Scientist: A leucine on one of the target's helices sits in the middle of this site. The target is ribonuclease P/MRP protein subunit POP5 from Kickxellaceae, and the binder is a 70-residue minibinder.

Target sequence: MVRFKNRYVCFEIMLEPSHASDTAQPLVMTNQDILRLVRENVKLNFGDSGAGLILAGMQVKHFNPHTRLGIIKVPRDHIKMVTATLALITRAKKTPCALRVRHTSGTIKKCQKSAIRTDRELILAYHKDANVAQLLRDSESQISALEI

Starting binder: NPLQELLRTFVDALEVIIEYFKKNGGGDDNKKKIERLIRRMIRALPRYFRWIRRSLQKEEDDEEEEDRER

Here is the predicted structure of the unmutated complex.
């Protein structure tokens, strides 16, 4: 009996303070940009054959450009290889960065709860303009709408 | 605990990668792959440390501003 087929990884892309803290500009990346980023770094760590196995079941579910918080669906057997890859990423497109895994869960519901809480924390910490309320509403709406 | 989280994250990543190459490879080619991965970890560390240091400084600045407003 296979009870936990997939895991959900919530991660944050951290930029250096001189790039992130002084601007409210979003990190403009699509889900495909995130997938490409992870794919290339999986290849660096595990080679082309390892990448084929790891990437076959991986799906980028969400990325918020304003908080740089993303969610990846990963087969359970590959979770450690994916999180190891995330720890070693040093650039997103041409921007220096570091990735932090905020939460992993076996269910989308637990992941959604953690992601909404984390997005709220990031919005309140780093966005102090009139758009905060809209950012909070958009974050909760988009994350709550995610499907398995 | 950001420093402890960082250290645990990198130790876990190293363990996973080393175990992978032990199971799926052998010989001198795996040694070069492991050395390259360790260099990538070392290159990533300063960015994490700079982020942690700046975050702590921001907390100190916010505390000073709050006290001044009282």
């Amino acid at each position: 009996m296979v009870r936990f087929k997939n895991r959900y990884v919530c991660f944050e892309i951290m930029l250096e303070p001189s790039h992130a803290s002084d601007t409210a500009q979003p990190l403009v990346m699509t889900n495909q940009d995130i997938l490409r980023l992870v794919r290339e770094n999986v290849k660096l760590n595990f080679g082309d054959s390892g990448a084929g196995l790891i990437l076959a079941g991986m799906q980028v579910k969400h990325f918020n450009p304003h908080t740089r918080l993303g969610i990846i669906k990963v087969p359970r057997d590959h979770i450690k290889m994916v999180t190891a890859t995330l720890a070693l990423i040093t650039r997103a497109k041409k921007t220096p960065c570091a990735l932090r895994v905020r939460h992993t869960s076996g269910t989308i519901k637990k992941c959604q709860k953690s992601a909404i809480r984390t997005d709220r924390e990031l919005i309140l910490a780093y966005h102090k303009d009139a758009n905060v309320a809209q950012l909070l509403r958009d974050s909760e709406s988009q994350i709550s709408a995610l499907e398995i | 605990n950001p420093l402890q989280e960082l250290l645990r994250t990198f130790v876990d990543a190293l363990e996973v990668i080393i175990e992978y190459f032990k199971k799926n490879g052998g010989g001198d080619d795996n040694k070069k792959k492991i050395e390259r991965l360790i260099r990538r970890m070392i290159r990533a560390l300063p960015r994490y440390f700079r982020w942690i240091r700046r975050s702590l400084q921001k907390e100190e600045d916010d505390e000073e501003e709050e006290d001044r407003e009282r």

Colleague: That leucine is the target's L88, and the binder lays two helices across the surface around it. All the structures and binding effects here come from calculation rather than experiment. Each candidate mutates the reference, the best binder so far.

Scientist: What does K33A+R54V do in the second helix?

Colleague: It is predicted to leave binding about the same, so the reference stays. Binder position 33 has no lasting hold on the target either way, and valine at 54 rests on the target's P17 as arginine does.

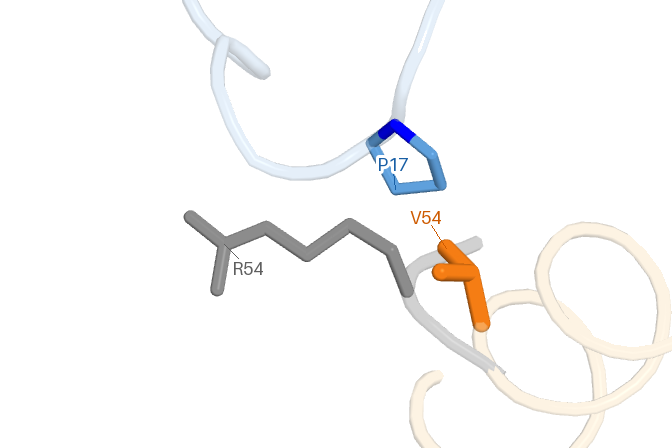
R54V beside the target's P17, with the old side chain gray, the new one orange and target residues blue. Each close-up shows one of several predicted models, with close polar atoms joined by dashes; the text counts only contacts that most of the models share.

Scientist: And F21Y+A44V, one mutation in each helix?

Colleague: That is expected to enhance affinity greatly, and it becomes the reference. Where phenylalanine only grazes the target, tyrosine's hydroxyl hydrogen-bonds to the backbone of target N45. Valine, larger than alanine, reaches target A98. Either gain could be responsible.

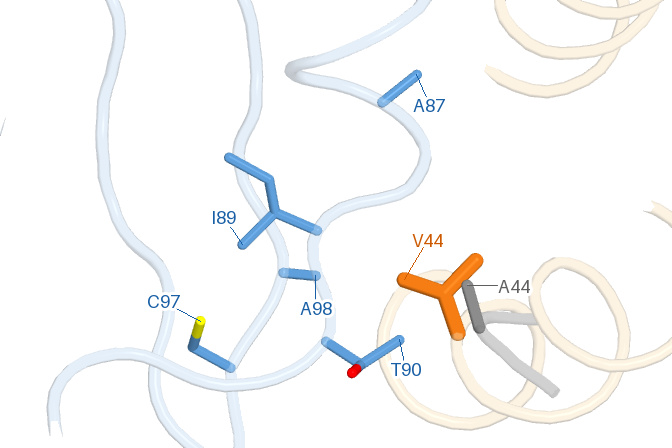
A44V with target A87, I89, T90, C97 and A98.

Scientist: How about E5V+F10Y in the first helix?

Colleague: The calculation disfavors it. Valine cannot keep glutamate's salt bridge to target R100, while tyrosine merely preserves the ring's contact with target L88. The binder also shifts, so the lost charge pair may be only part of the cost.

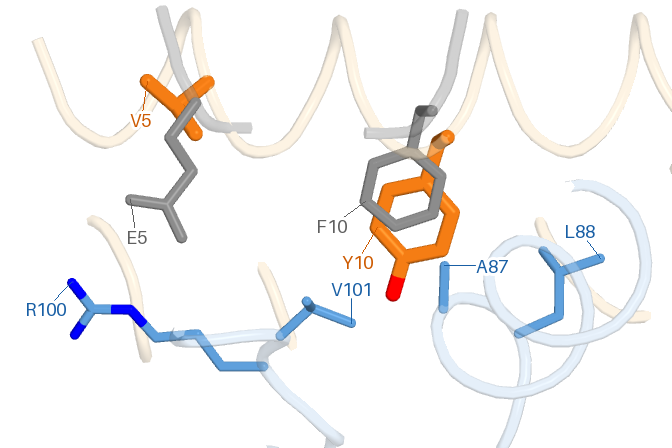
E5V+F10Y with target A87, L88, R100 and V101.

Scientist: What comes of V44I+R47K in the second helix?

Colleague: It is predicted to impair binding. Isoleucine meets target T90 instead of A98. Arginine forms a salt bridge with target E16 and hydrogen-bonds to the backbone at T90 and C97, and lysine keeps none of this, suggesting that positive charge alone is insufficient.

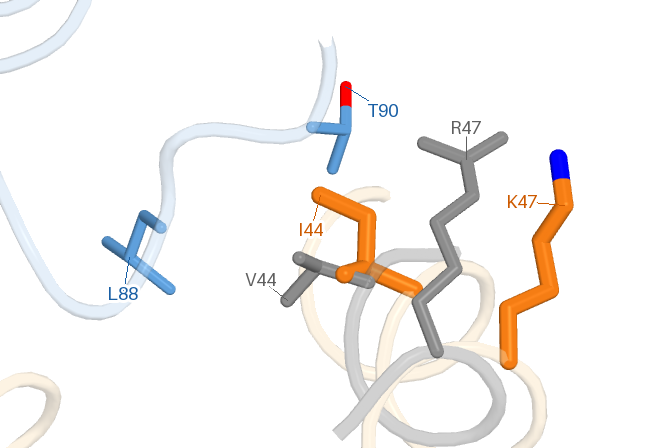
V44I+R47K near target L88 and T90, with the old binder overlaid on the new pose.

Scientist: And F10Q+K58R?

Colleague: This pair is favored by the calculation and is carried forward. Glutamine still lies against target L88, and its amide adds a hydrogen bond to the A87 backbone. Position 58, in the second helix, only skims the target with either residue. The pose shifts, bringing binder P2, L3 and L6 onto target R100, M14 and A98, respectively. That new patch near the N-terminus may contribute.

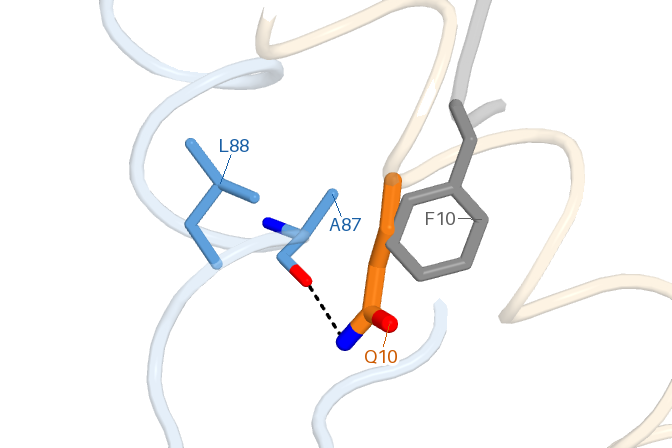
F10Q beside target A87 and L88.

Scientist: What about I17F+Y48N, one in each helix?

Colleague: Expect reduced affinity. Phenylalanine extends isoleucine's contact with target N45 and F46 to A84 and L88, while asparagine stays by A98 and bonds to the A87 backbone. But the binder moves, Q10 loses its own bond there, and L3 and L6 let go. The local gains apparently don't compensate.

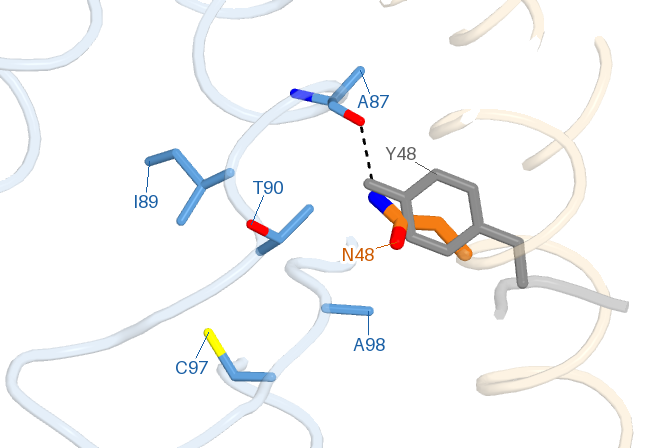
Y48N with target A87, I89, T90, C97 and A98, with the old binder overlaid on the new pose.

Scientist: How does Q10D+L14V fare in the first helix?

Colleague: Binding is predicted to suffer. Aspartate stays near target L88 but lacks the amide that can donate a hydrogen bond to A87. The shorter valine hardly reaches L88, which leucine covers. The pose shifts, and the N-terminal patch goes too.

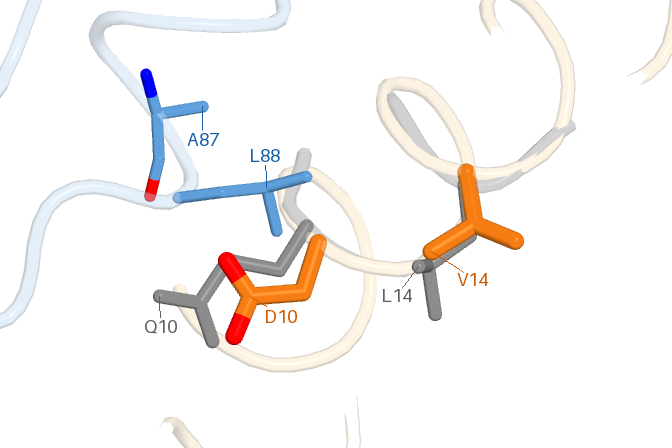
Q10D+L14V beside target A87 and L88.

Scientist: And I17T+L37F?

Colleague: The calculation strongly disfavors it. Threonine trades isoleucine's nonpolar contact with target N45 and F46 for a hydrogen bond to N45. In the second helix, phenylalanine reaches N45 and L88, where leucine only brushes N45. The binder shifts and loses its N-terminal patch, and either mutation could be to blame.

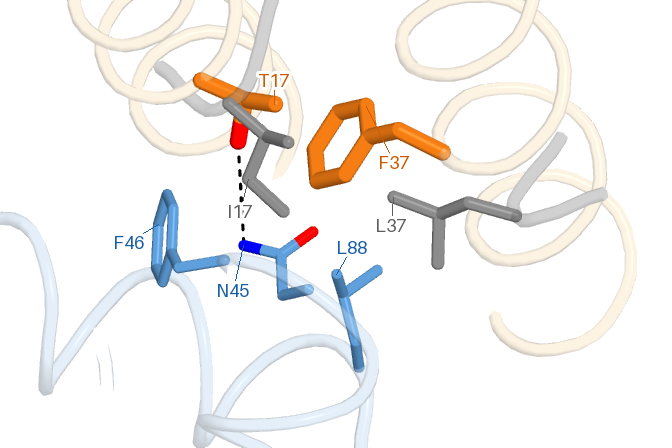
I17T+L37F with target N45, F46 and L88.

Scientist: What happens with Q10V+R47A?

Colleague: It is expected to reduce affinity. Valine still touches target L88 and alanine touches T90, but neither side chain can hydrogen-bond. The links to the target backbone at A87 and T90 both disappear, a plausible cost, along with the N-terminal patch.

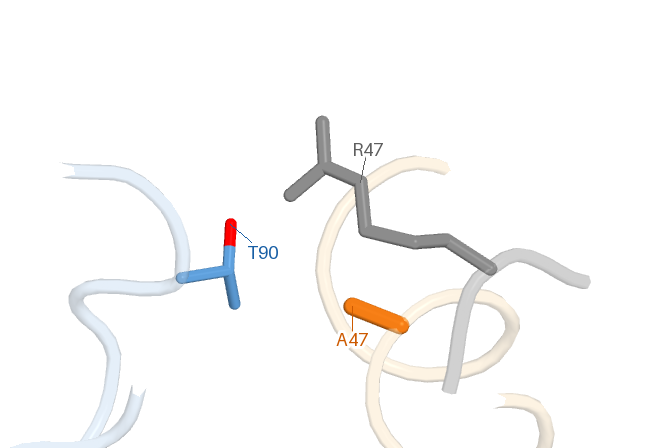
R47A beside target T90, with the old binder overlaid on the new pose.

Scientist: And R40V+D61T in the second helix?

Colleague: It is predicted to impair binding severely. The long arginine leans on target L44, whereas valine finds no partner. Position 61 stays off the target either way. The N-terminal patch is lost, though these contacts hardly explain so large a drop.

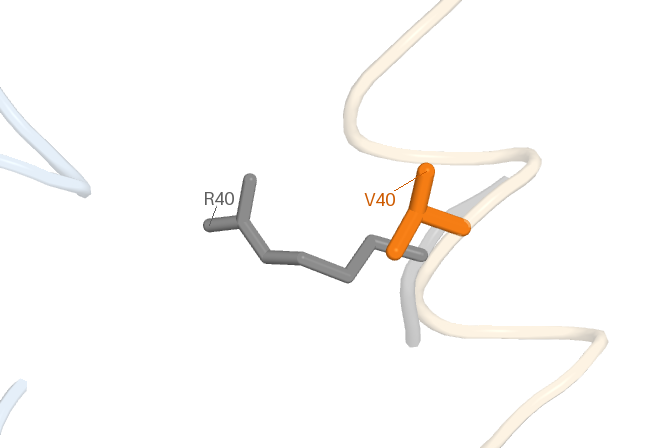
R40V, with the old binder overlaid on the new pose and no target residue near enough to draw.

Scientist: What of Y20I+Q57T?

Colleague: It is heavily disfavored by the calculation, and the binder can no longer be placed reliably. In the reference, Y20 in the first helix lies against target F46 and M81, while Q57 in the second has no regular partner. Losing the aromatic ring is the likelier cause, though that is an inference.

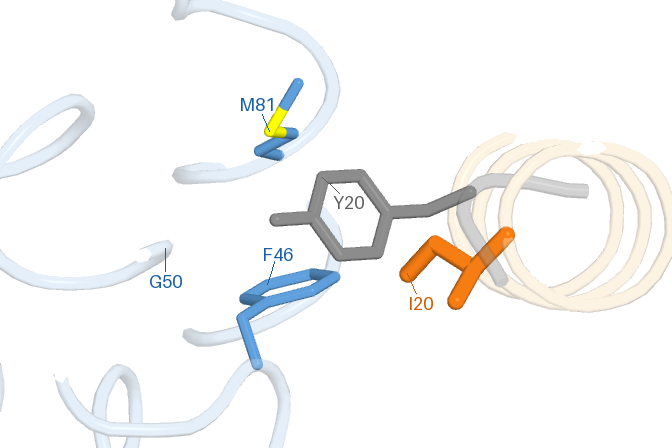
Y20I with target F46, G50 and M81.

Scientist: How about L3D+K33R?

Colleague: Affinity is expected to fall. Leucine sits against target M14, and aspartate, a charged group poorly suited to a methionine, gives up that contact. Lysine at 33 grazes target G47, and arginine holds nothing. Binder Q10 also loses its backbone bond.

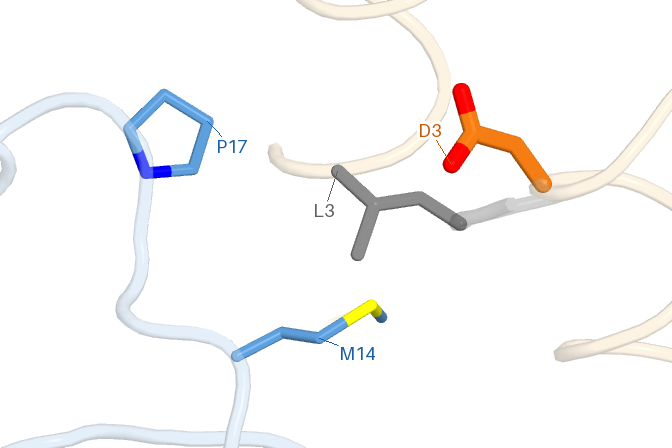
L3D near target M14 and P17.

Scientist: And R40F+R47K, both in the second helix?

Colleague: This one is predicted to impair binding sharply. Phenylalanine settles on target L88 and T90 instead of L44. Lysine loses arginine's hold on target T90 and P96 yet remains near the positive R91, so it probably keeps the repulsion without the compensation.

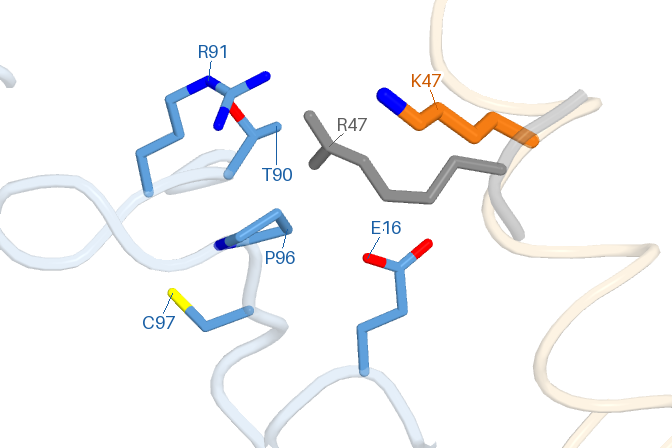
R47K with target E16, T90, R91, P96 and C97.

Scientist: What does I17S+R54W do?

Colleague: The calculation goes against it. Serine hydrogen-bonds to target N45 but gives up isoleucine's contact with F46. Tryptophan rests on target P17 at the price of arginine's salt bridge with E16, and the pose shifts. Since the earlier candidate with valine at 54 is about neutral, I suspect the serine, although the reference has changed since.

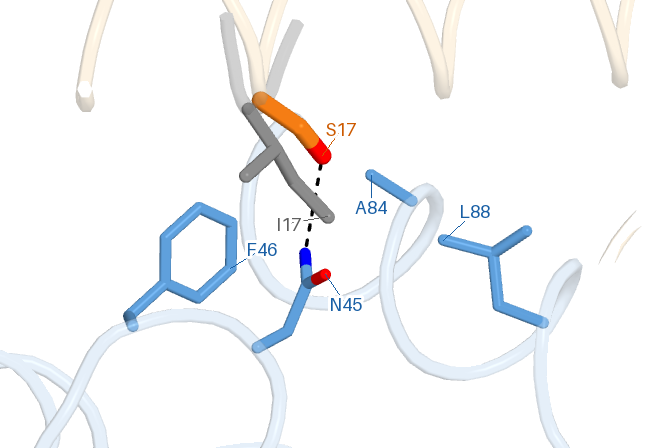
I17S with target N45, F46, A84 and L88.

Scientist: And F49Y+S55E in the second helix?

Colleague: It is expected to reduce affinity greatly. Neither residue at 49 engages the target, and glutamate loses only serine's faint touch on target P17. The N-terminal patch detaches, but the contacts at the mutated positions don't explain the result.

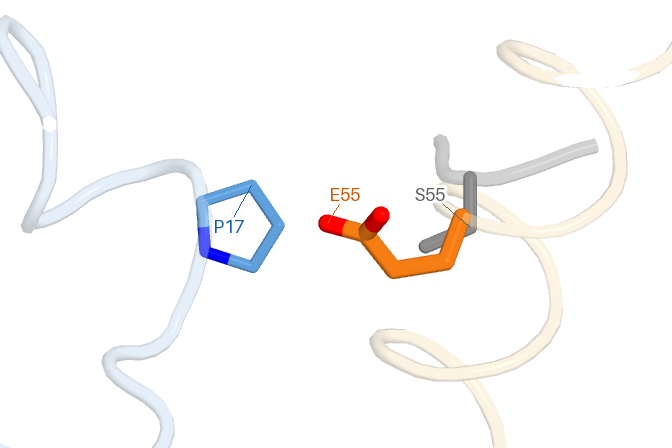
S55E near target P17.

Scientist: What about R47Q+S55R?

Colleague: It is disfavored by the calculation. Glutamine drops the contacts with target T90 and P96. The new arginine at 55 gains a salt bridge to target E12 and a hydrogen bond to Y126, but it also approaches the positive R100 and R102, which may offset the gain. The N-terminal patch is lost again.

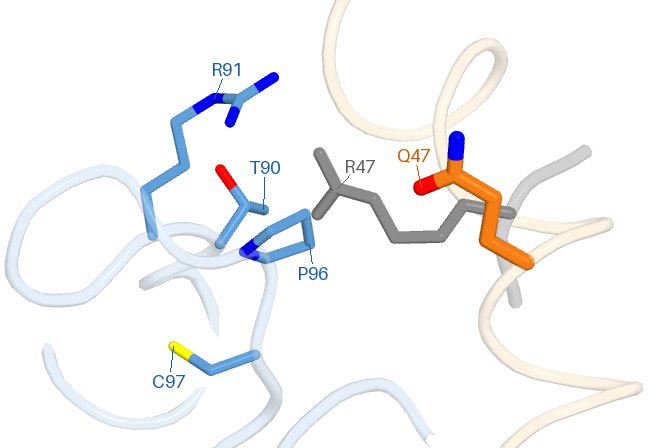
R47Q with target T90, R91, P96 and C97.

Scientist: And A13L+I17V in the first helix?

Colleague: Predicted binding is much weaker, and the binder has no trustworthy placement. In the reference, the small A13 fits against target A84 and L88, so leucine may crowd that spot. Valine also shortens the side chain facing target N45 and F46. The two effects can't be separated.

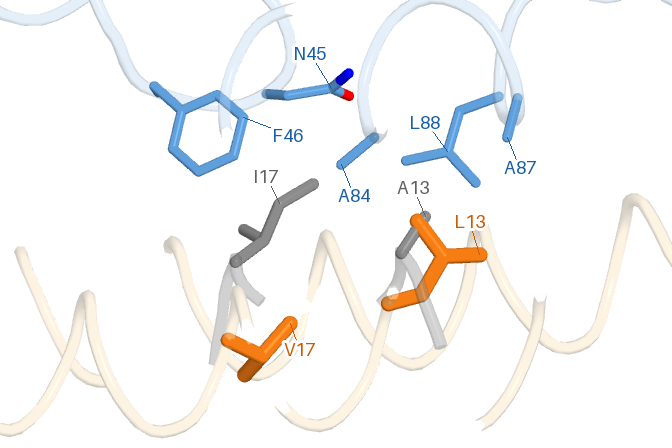
A13L+I17V with target N45, F46, A84, A87 and L88.

Scientist: How does L3F+Y20F fare in that same helix?

Colleague: It is predicted to improve binding and becomes the reference. Phenylalanine at 3 keeps leucine's contact with target M14 and extends it to P17. At 20, the ring stays against target F46 and M81, so the hydroxyl seems dispensable. Binder R40 also gains a hydrogen bond to target T90. Neither mutation can take sole credit.

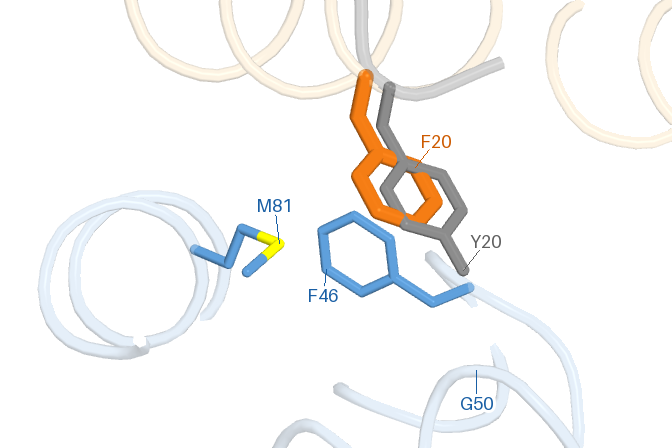
Y20F with target F46, G50 and M81.

Scientist: And R47I+Q57R in the second helix?

Colleague: That is expected to reduce affinity. Isoleucine spreads over target M14, E16, P96, C97 and A98 but cannot make arginine's bond to the T90 backbone. Position 57 stays unengaged. The binder shifts and F3 loses its partners, which may outweigh the added nonpolar contact.

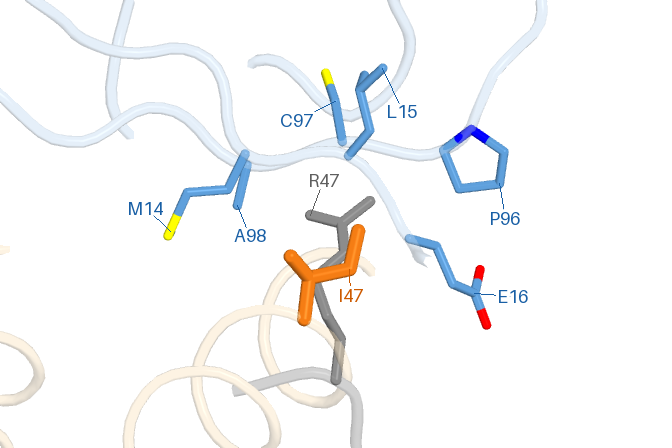
R47I with target M14, L15, E16, P96, C97 and A98, with the old binder overlaid on the new pose.

Scientist: So which design comes out best?

Colleague: The one carrying F21Y+A44V, F10Q+K58R and L3F+Y20F. It is predicted to bind far better than the starting binder, and its modelled interface is confident.

Final binder: NPFQELLRTQVDALEVIIEFYKKNGGGDDNKKKIERLIRRMIRVLPRYFRWIRRSLQREEDDEEEEDRER

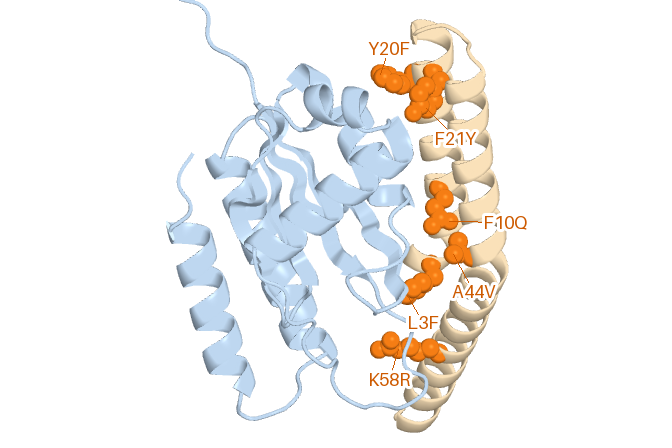
The final complex, with the target pale blue, the binder pale orange and side chains that differ from the start as orange spheres.

Scientist: What does this target want from a binder?

Colleague: The predictions favor close, mostly nonpolar cover of the target's helices. That means a small residue at binder position 13 against A84 and L88, leucine at 14 on L88, isoleucine at 17 by N45 and F46, and an aromatic ring at 20 against F46 and M81. Tyrosine at 21 bonds to the N45 backbone. Glutamine is preferred at 10, beside L88, although its bond to A87 doesn't persist in the final model.

Along the target's strands and loops, they favor a large nonpolar residue at binder position 3 for M14 and P17, valine at 44 by T90, and arginines at 40 and 47 to hydrogen-bond with T90. Binder Y48 and W51 cover the stretch from target P96 to A98.

The calculations discourage candidates that replace either arginine, alter I17, enlarge A13, remove the ring at 20 or put a negative charge at 3 or 10. Because the mutations come in pairs, these are tendencies rather than isolated effects, but new local contacts are repeatedly disfavored when the binder's N-terminal patch comes loose.